# Substitutions at the interface of a nanobody with a plant MADS-box protein

The starting design is a 113-residue nanobody (VHH) that sits across a helix and a neighbouring strand of its target, a MADS-box protein from flowering plants (Mesangiospermae). All structures and binding effects described here come from computation rather than measurement.

Target sequence: MGRGKVELKRIENKINRQVTFAKRRNGLLKKAYELSVLCDAEVALIIFSNRGKLYEFCSGPSMAKTLERYHRCSYGALELHHQPEIETQRRYQEYLKLKSKVEALQQTQRNLLGEELEHLDVKELEQLERQLDSSLKQIRSNKTQQMLDQLSDLHRKRCCWKLTVS

Starting nanobody: QVQLQESGGGLVQPGGSLRLSCAASGTIFDDNILGWYRQAPGKERELVASILDSSLIKYAESVEGRFTISRDNVKNTLYLQMNSLKPEDTAMYYCRDFMESSWGQGTQVTVSS

The two are predicted to dock like this:
Amino acid sequence: MGRGKVELKRIENKINRQVTFAKRRNGLLKKAYELSVLCDAEVALIIFSNRGKLYEFCSGPSMAKTLERYHRCSYGALELHHQPEIETQRRYQEYLKLKSKVEALQQTQRNLLGEELEHLDVKELEQLERQLDSSLKQIRSNKTQQMLDQLSDLHRKRCCWKLTVS
Amino acid sequence: QVQLQESGGGLVQPGGSLRLSCAASGTIFDDNILGWYRQAPGKERELVASILDSSLIKYAESVEGRFTISRDNVKNTLYLQMNSLKPEDTAMYYCRDFMESSWGQGTQVTVSS
């Protein structure tokens, strides 16, 4: 068996590997399907090609439900609480993040209303004061603009009325 | 490139019937595993029926006895005969070729109560 034979097998194996992958994948899928139908088995098949393409089959209603069932079973006695606890812990961490955000916003709102200020230092009070001043300036600007718009409308009506009388 | 085209959907009264068709191009239905899925608004896509040949057919419990899947390899077409339709059958129905991992565009079935 010379090195030339090894290289020829490698080249043929690459070409045969692609053809064999498709043929073997389809054969495996047929066996999984037959198992699911003939034996009433719940089967999931997940294949990534060497280039990362996903091929999947699930005999059940959805892959997600079959994977959830797999995770529950794979936890065994040692891992019995870990699978639901991992998902529960992830959701709990998300809850904690959202709860913290809500509490921070509520504290900011109380401070803007002049409540619970005794917990703020001088720098925090100065920042709050600047924020309130900025908001007040925006309110005043909008009020002034609305008054100017009303004056413009009245001036326009006066001009229109003069043209009609003339 | 495999292309699947569903047809035959529509609006029907409860107890009515519809026949869905799925035509393929870019492949020949031979010994492929084929199936029908459906997706109701706000729900996940679910398997309705699948077929390899006349002896290897599977139905979802919710449609067994009412729906019949079949294939015609001469016409390169998959069918779903839907009888005794219920409002719960309202969904977008999709054709799938499991060997090519391909989906159709879908056909809407609406069963008004």

Residues are numbered sequentially along each chain, not by an antibody scheme. In CDR1, Ile33 rests against target Leu29, Lys30 and Tyr33, and Asp31 forms a salt bridge with target Lys30. In CDR2, Ser50, Ile51, Leu52 and Leu56 gather around target Tyr33, while Lys58 hydrogen-bonds to the backbone of target Ser59. CDR3 spans both elements: Met99 lies on the helix, and Arg96 and Phe98 meet the strand at target Glu56 and Phe57. Each variant is compared with the baseline, the best design up to that point.

## 1. Variant D31E+I51M+L56V

In the D31E+I51M+L56V variant, predicted recognition of the target is about equal to that of the baseline. Glu31 keeps the salt bridge with target Lys30, and Met51 keeps the backbone hydrogen bond to target Tyr33. Val56 loses its own bond to that tyrosine and shifts its packing from target Val37 and Leu38 to Tyr33, Glu34 and Val37. Gains and losses appear to balance, and the starting design remains the baseline.

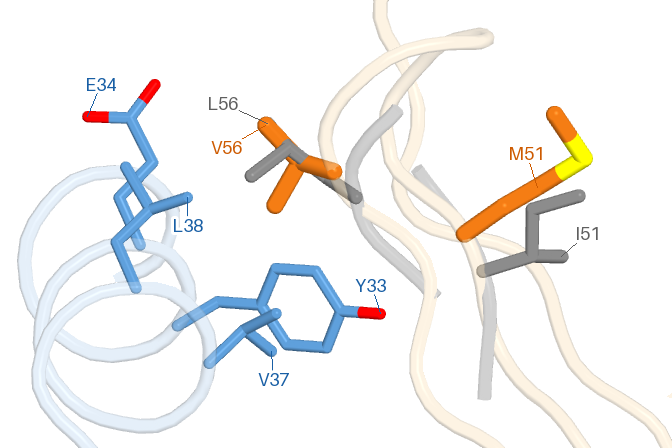
L56V and I51M beside target Tyr33, Glu34, Val37 and Leu38, with old side chains gray, new ones orange and target residues blue. Dashes in these pictures mark polar contacts in a single prediction; the text goes by what most predictions agree on, which may be fewer bonds.

## 2. Variant I33E+I57P+K58N

Predicted affinity following I33E+I57P+K58N decreases sharply from the baseline. No reliable pose emerges, so only the old contacts can be interpreted. Glutamate brings a charge where Ile33 lies against target Leu29, Lys30 and Tyr33, which is plausibly costly. Proline may also distort CDR2, and Asn58 may fall short of the backbone of target Ser59.

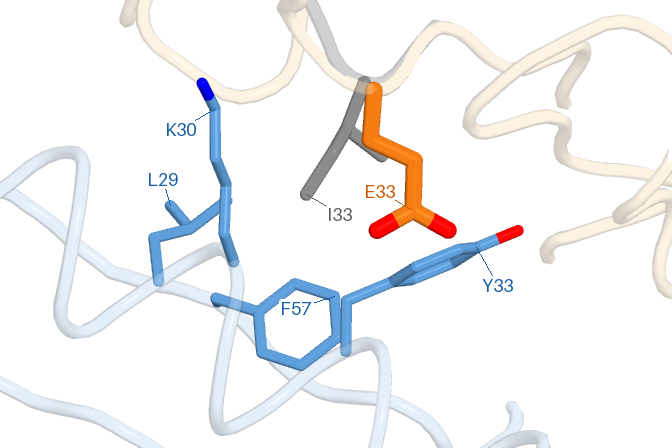
I33E laid onto the earlier design's pose, with target Leu29, Lys30, Tyr33 and Phe57.

## 3. Variant R96K+F98G

R96K+F98G is expected to leave the nanobody binding less tightly than the baseline. Lys96 does not reproduce the arginine's hydrogen bond to the backbone of target Glu56, and Gly98 has no ring to set against target Phe57. Lost aromatic packing is a reasonable explanation, although the two substitutions cannot be separated.

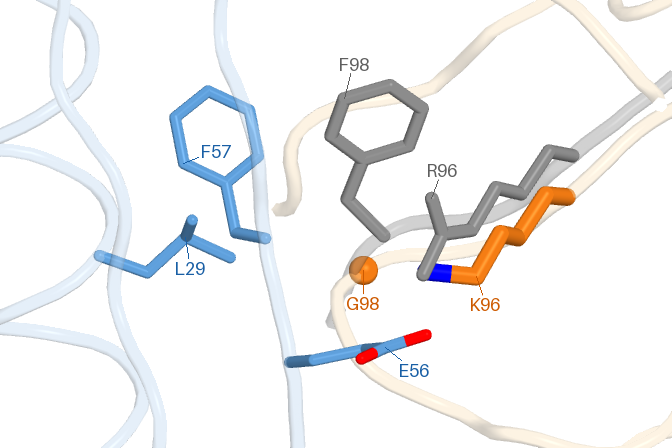
F98G and R96K near target Leu29, Glu56 and Phe57.

## 4. Variant D31S+R96G

In the D31S+R96G variant, modelled recognition is poorer than in the baseline. Neither new residue holds a lasting contact, so their links to target Lys30 and the backbone of target Glu56 disappear. Either loss could contribute here, as could the flexibility of glycine at the base of CDR3, but neither link is shown to be indispensable.

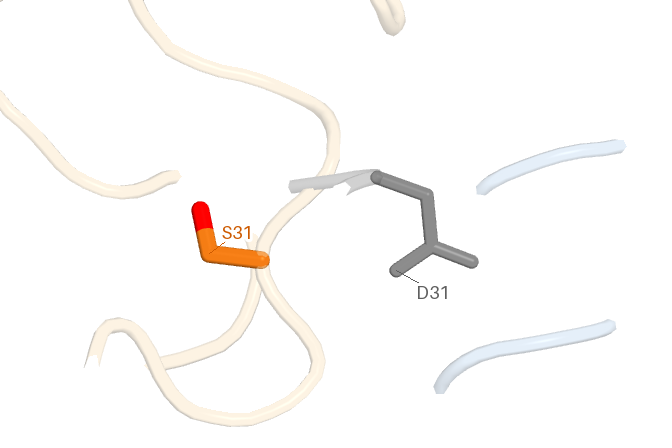
D31S with the old binder laid onto the new pose and no target residue close enough to draw.

## 5. Variant L52G+L56M

Computed affinity following L52G+L56M increases over the baseline. Gly52 gives up most of the leucine's contact with target Tyr33. Met56 keeps the backbone hydrogen bond to that tyrosine and lies against target Glu34 and Leu38, where leucine meets Val37 and Leu38. A flexible, unbranched side chain may follow the helix better, or glycine may let the loop settle. Both substitutions are carried forward.

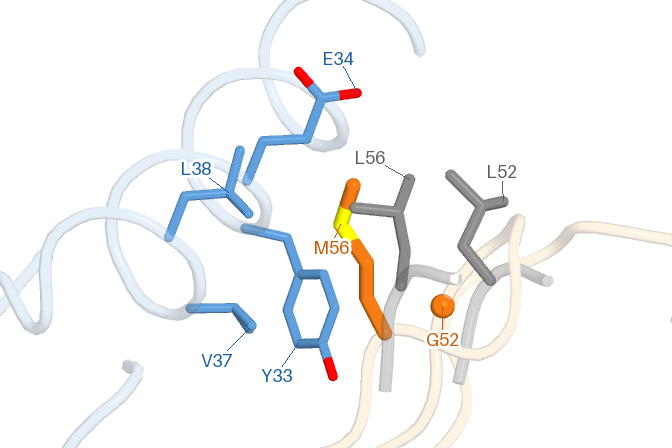
L56M and L52G beside target Tyr33, Glu34, Val37 and Leu38.

## 6. Variant D31Y+I33L

D31Y+I33L is predicted to loosen binding relative to the new baseline. Tyr31 only grazes target Lys30, although binder Asp53 takes up a salt bridge with that lysine. Leu33 retains target Tyr33 but loses Leu29 and Lys30. Since leucine and isoleucine are similarly hydrophobic, the reduced packing suggests that the position of the branch matters.

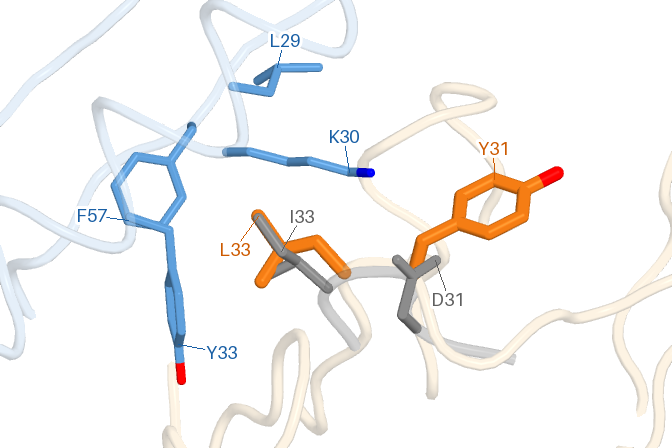
I33L and D31Y with target Leu29, Lys30, Tyr33 and Phe57.

## 7. Variant I33S+S101R

In the I33S+S101R variant, predicted recognition is far poorer than in the baseline, and the nanobody cannot be placed with confidence. Serine is probably too small and polar to replace Ile33 on the helix. Arginine may also be hard to accommodate where Ser101 bonds to the backbone of target Leu54 and touches Tyr55, near the positive charge of target Lys53.

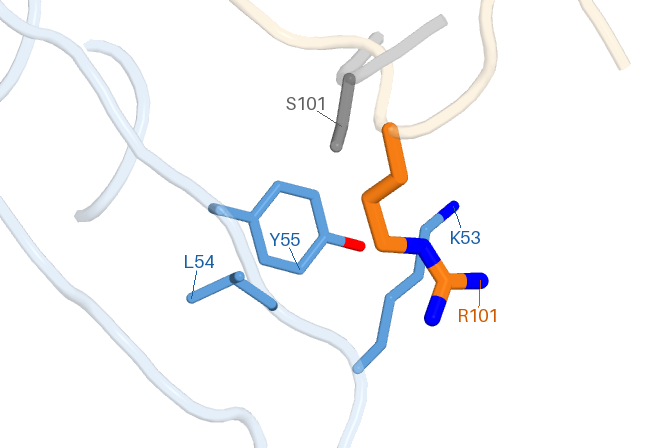
S101R laid onto the earlier design's pose, with target Lys53, Leu54 and Tyr55.

## 8. Variant I57V+E100D+S101Q

With the baseline as reference, modelled affinity following I57V+E100D+S101Q increases. Binder positions 57 and 100 have little contact with the target before or after. Gln101 stays against target Tyr55 but hydrogen-bonds to the backbone of target Glu56 instead of Leu54. Its longer reach may suit the strand, though its effect is not isolated. All three substitutions enter the baseline.

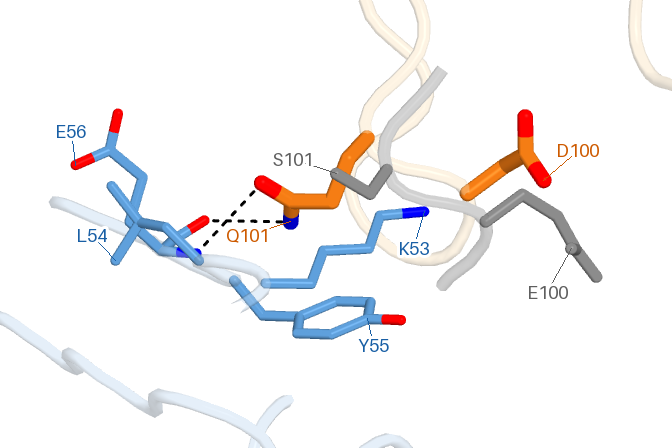
S101Q and E100D along target Lys53, Leu54, Tyr55 and Glu56.

## 9. Variant D31E+I33A

D31E+I33A is expected to leave the nanobody binding much less tightly than the baseline. No dependable model of the complex results. Glu31 is compatible with the salt bridge to target Lys30 in variant 1, so suspicion falls mainly on Ala33, whose methyl group is unlikely to fill the space between target Leu29, Lys30 and Tyr33.

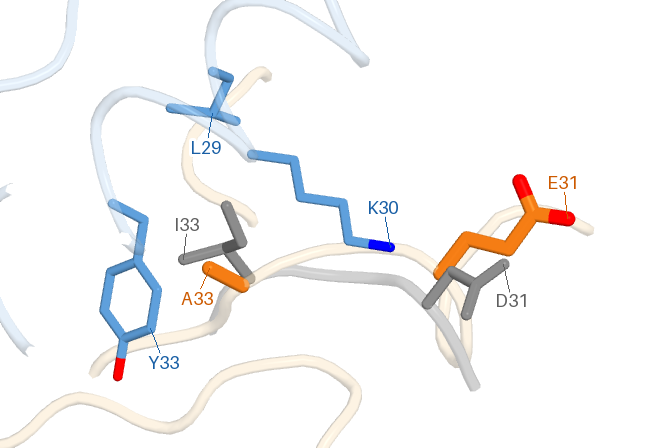
I33A and D31E with target Leu29, Lys30 and Tyr33.

## 10. Variant I33L+F98H

In the I33L+F98H variant, computed recognition is poorer than in the baseline. Leu33 again loses target Leu29 and Lys30, this time resting on target Tyr33 and Phe57. As in variant 6, binder Ile51 loses its backbone hydrogen bond to the tyrosine. His98 still meets target Phe57, but its smaller, more polar ring may be a less suitable partner.

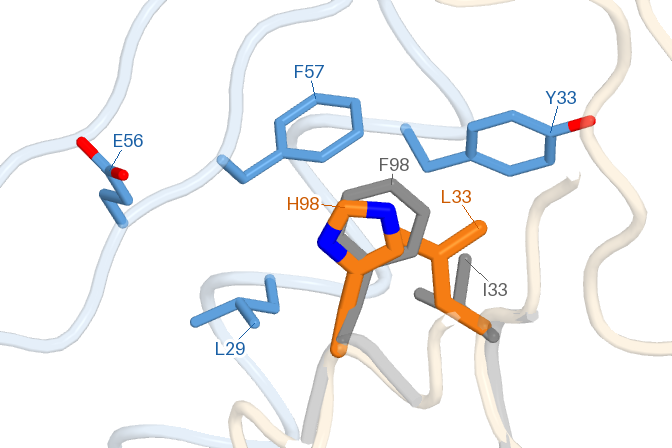
I33L and F98H near target Leu29, Tyr33 and Phe57, with the old binder laid onto the new pose.

## 11. Variant F98Y+Q101S

Predicted affinity following F98Y+Q101S decreases from the baseline. Tyr98 preserves the contact with target Phe57, while Ser101 returns its hydrogen bond to the backbone of target Leu54. Binder Lys58 also loses the salt bridge that it makes with target Asp40 in the current baseline. The result fits a preference for Gln101, but the added hydroxyl of Tyr98 could equally be responsible.

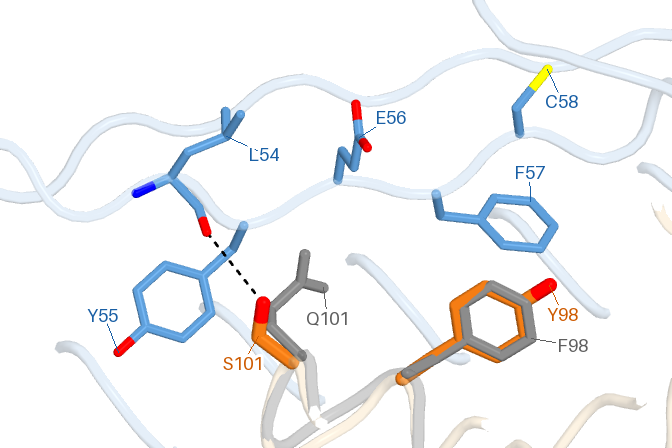
Q101S and F98Y along target Leu54 to Cys58, with the old binder laid onto the new pose.

## 12. Variant S50R+K58H

S50R+K58H is predicted to leave binding much weaker than in the baseline. Arg50 reaches target Phe57 and the backbone of target Cys58, but forfeits the serine's hydrogen bonding to target Tyr33. His58 loses the salt bridge with target Asp40, and framework Leu47 parts from target Pro61. These wider losses suggest that a bulky residue at position 50 may unseat the nanobody.

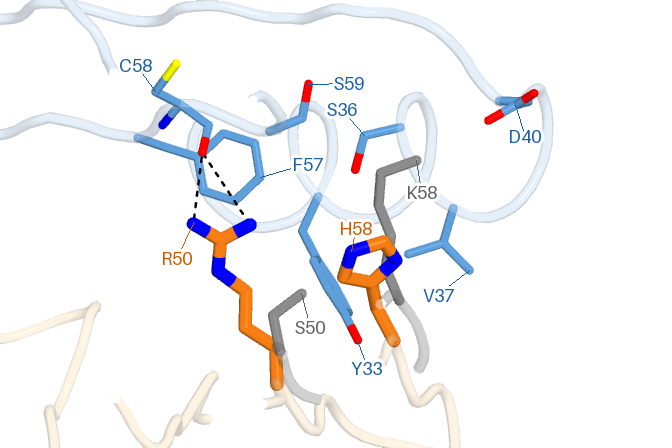
S50R and K58H among target Tyr33, Val37, Asp40, Phe57 and Cys58.

## 13. Variant D31E+K58R

In the D31E+K58R variant, modelled recognition roughly matches that of the baseline. Both substitutions conserve charge: Glu31 pairs with target Lys30, and Arg58 with target Asp40. Arginine adds a hydrogen bond to the backbone of target Ser36 without evident net benefit. Both sites seem to tolerate a longer side chain of the same charge, and the baseline is retained.

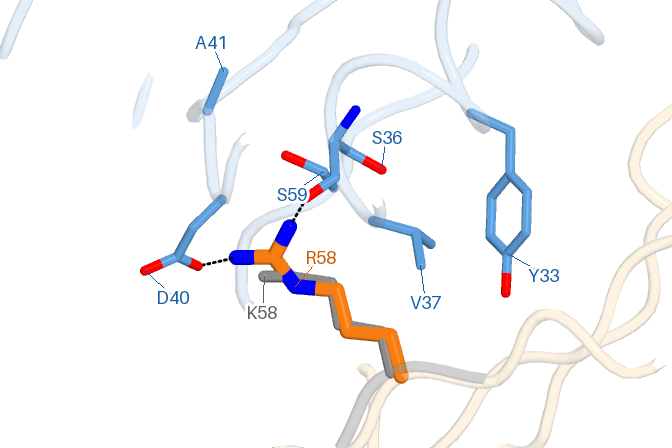
K58R near target Ser36, Val37, Asp40 and Ser59.

## 14. Variant F98T+Q101D

Computed affinity following F98T+Q101D falls far below that of the baseline. Thr98 still touches target Phe57 but offers no aromatic face. Asp101 loses both the packing against target Tyr55 and the bond to the backbone of target Glu56, whose negative charge may also repel it. Together, the substitutions probably weaken the hold of CDR3 on the strand.

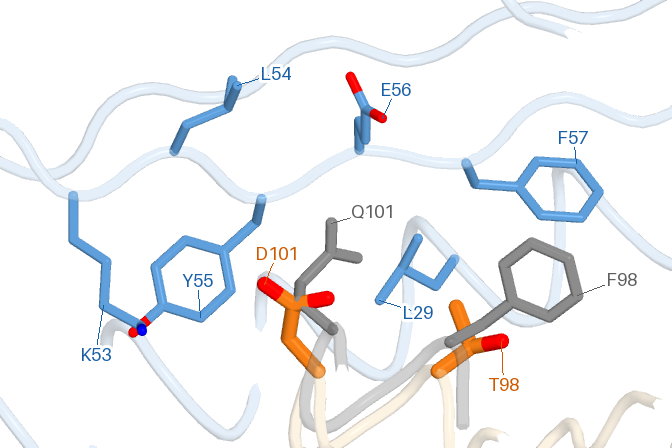
F98T and Q101D with target Leu29 and Lys53 to Phe57.

## 15. Variant M56Y+V57L

M56Y+V57L is expected to leave the nanobody binding less tightly than the baseline. Tyr56 keeps the methionine's contacts along the helix and adds packing against target Tyr33, while Leu57 remains peripheral. These local contacts do not explain the decline, although the salt bridge between binder Lys58 and target Asp40 is lost nearby.

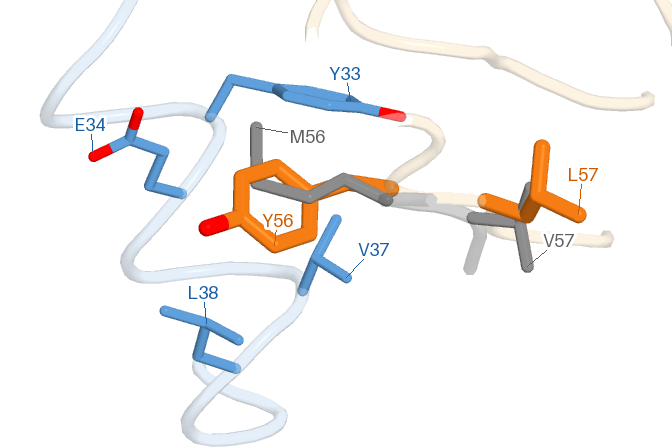
M56Y and V57L beside target Tyr33, Glu34, Val37 and Leu38.

## 16. Variant D31S+S50D

In the D31S+S50D variant, predicted recognition is far poorer than in the baseline. Ser31 replaces the salt bridge to target Lys30 with a backbone hydrogen bond. Asp50 keeps the serine's interactions with target Tyr33, yet binder Ile33, Leu47 and Ile51 lose contacts with target Leu29, Pro61 and Tyr33, respectively. The cost of burying a carboxylate may outweigh the hydrogen bonding it preserves.

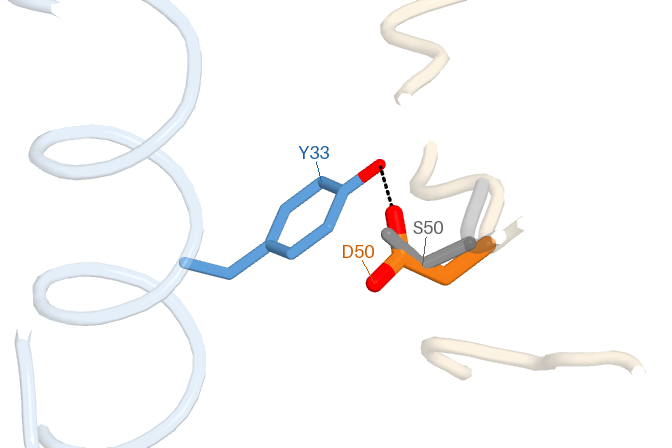
S50D beside target Tyr33.

## 17. Variant S50L+G52A+F98W

Modelled affinity following S50L+G52A+F98W decreases greatly from the baseline, and the binding pose becomes uncertain. Each substitution adds bulk, near either target Tyr33 or target Phe57, and Leu50 also lacks the serine hydroxyl. Crowding and lost hydrogen bonding are plausible causes, but no single substitution can be blamed.

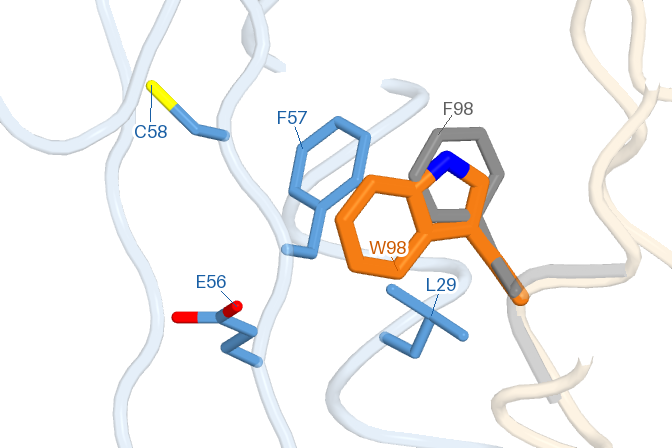
F98W laid onto the earlier design's pose, with target Leu29, Glu56, Phe57 and Cys58.

## 18. Variant R96H+M99N

R96H+M99N is predicted to leave the nanobody binding more tightly than the baseline. Arg96 by now only brushes target Glu56, and His96 makes no persistent contact. Where Met99 lies against target Asn26, Leu29 and Lys30, Asn99 keeps the leucine contact, hydrogen-bonds to target Asn26 and forms a backbone hydrogen bond with target Arg25. Binder Phe98 also gains packing against target Leu29. A small amide may suit this polar stretch of helix, although His96 could contribute indirectly. Both substitutions are carried forward, even though binder Asp31 and Ile33 lose their contacts with target Lys30.

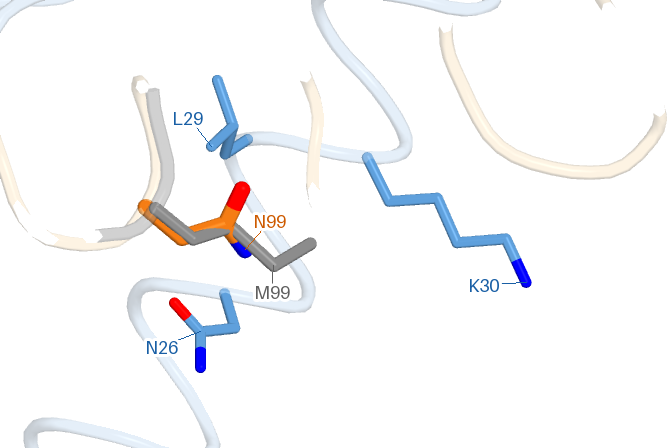
M99N beside target Asn26, Leu29 and Lys30.

## The final design and the preferences of the target

The best design overall is variant 18, which carries L52G+L56M+I57V+R96H+M99N+E100D+S101Q. It is predicted to bind far better than the starting nanobody, and its interface is modelled with confidence.

Final sequence: QVQLQESGGGLVQPGGSLRLSCAASGTIFDDNILGWYRQAPGKERELVASIGDSSMVKYAESVEGRFTISRDNVKNTLYLQMNSLKPEDTAMYYCHDFNDQSWGQGTQVTVSS

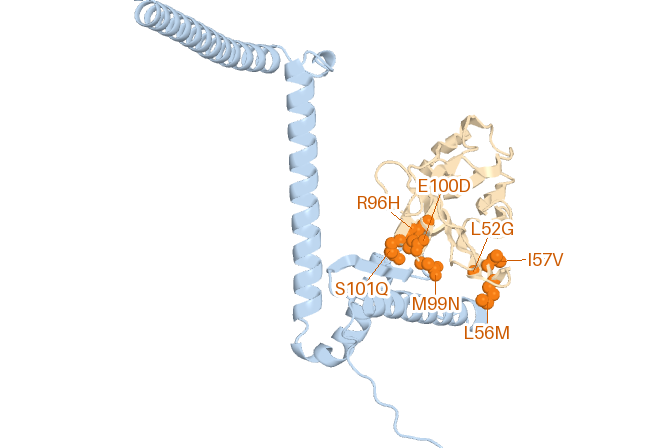
The whole final complex, with the target pale blue, the binder pale orange and side chains that differ from the start as orange spheres.

The predictions favor a close fit around target Leu29, Tyr33 and Phe57. On the binder, this means isoleucine at position 33, a small neutral serine at 50 to hydrogen-bond with the tyrosine, and phenylalanine at 98 to span helix and strand. Every variant that alters one of these fares worse, although each carries other substitutions too.

Around this core, the favored binder has a flexible Met56 along target Tyr33, Glu34, Val37 and Leu38, accompanied by Gly52. Neutral amides at positions 99 and 101 bond to target Asn26 and the backbone of target Glu56. Lysine or arginine at 58 pairs with target Asp40, and framework Glu46 and Leu47 rest on target Pro61. The original contacts of binder positions 31 and 96 appear dispensable in the final design, where binder Asp53 pairs with target Lys30.

The predictions argue against shrinking, charging or rebranching Ile33, adding bulk or charge at position 50, and replacing Phe98, even with another aromatic residue. They also disfavor variants that place a charge at 101 or remove the one at 58. For this target, they favor side chains whose shape and polarity match the local surface over those that merely add contact.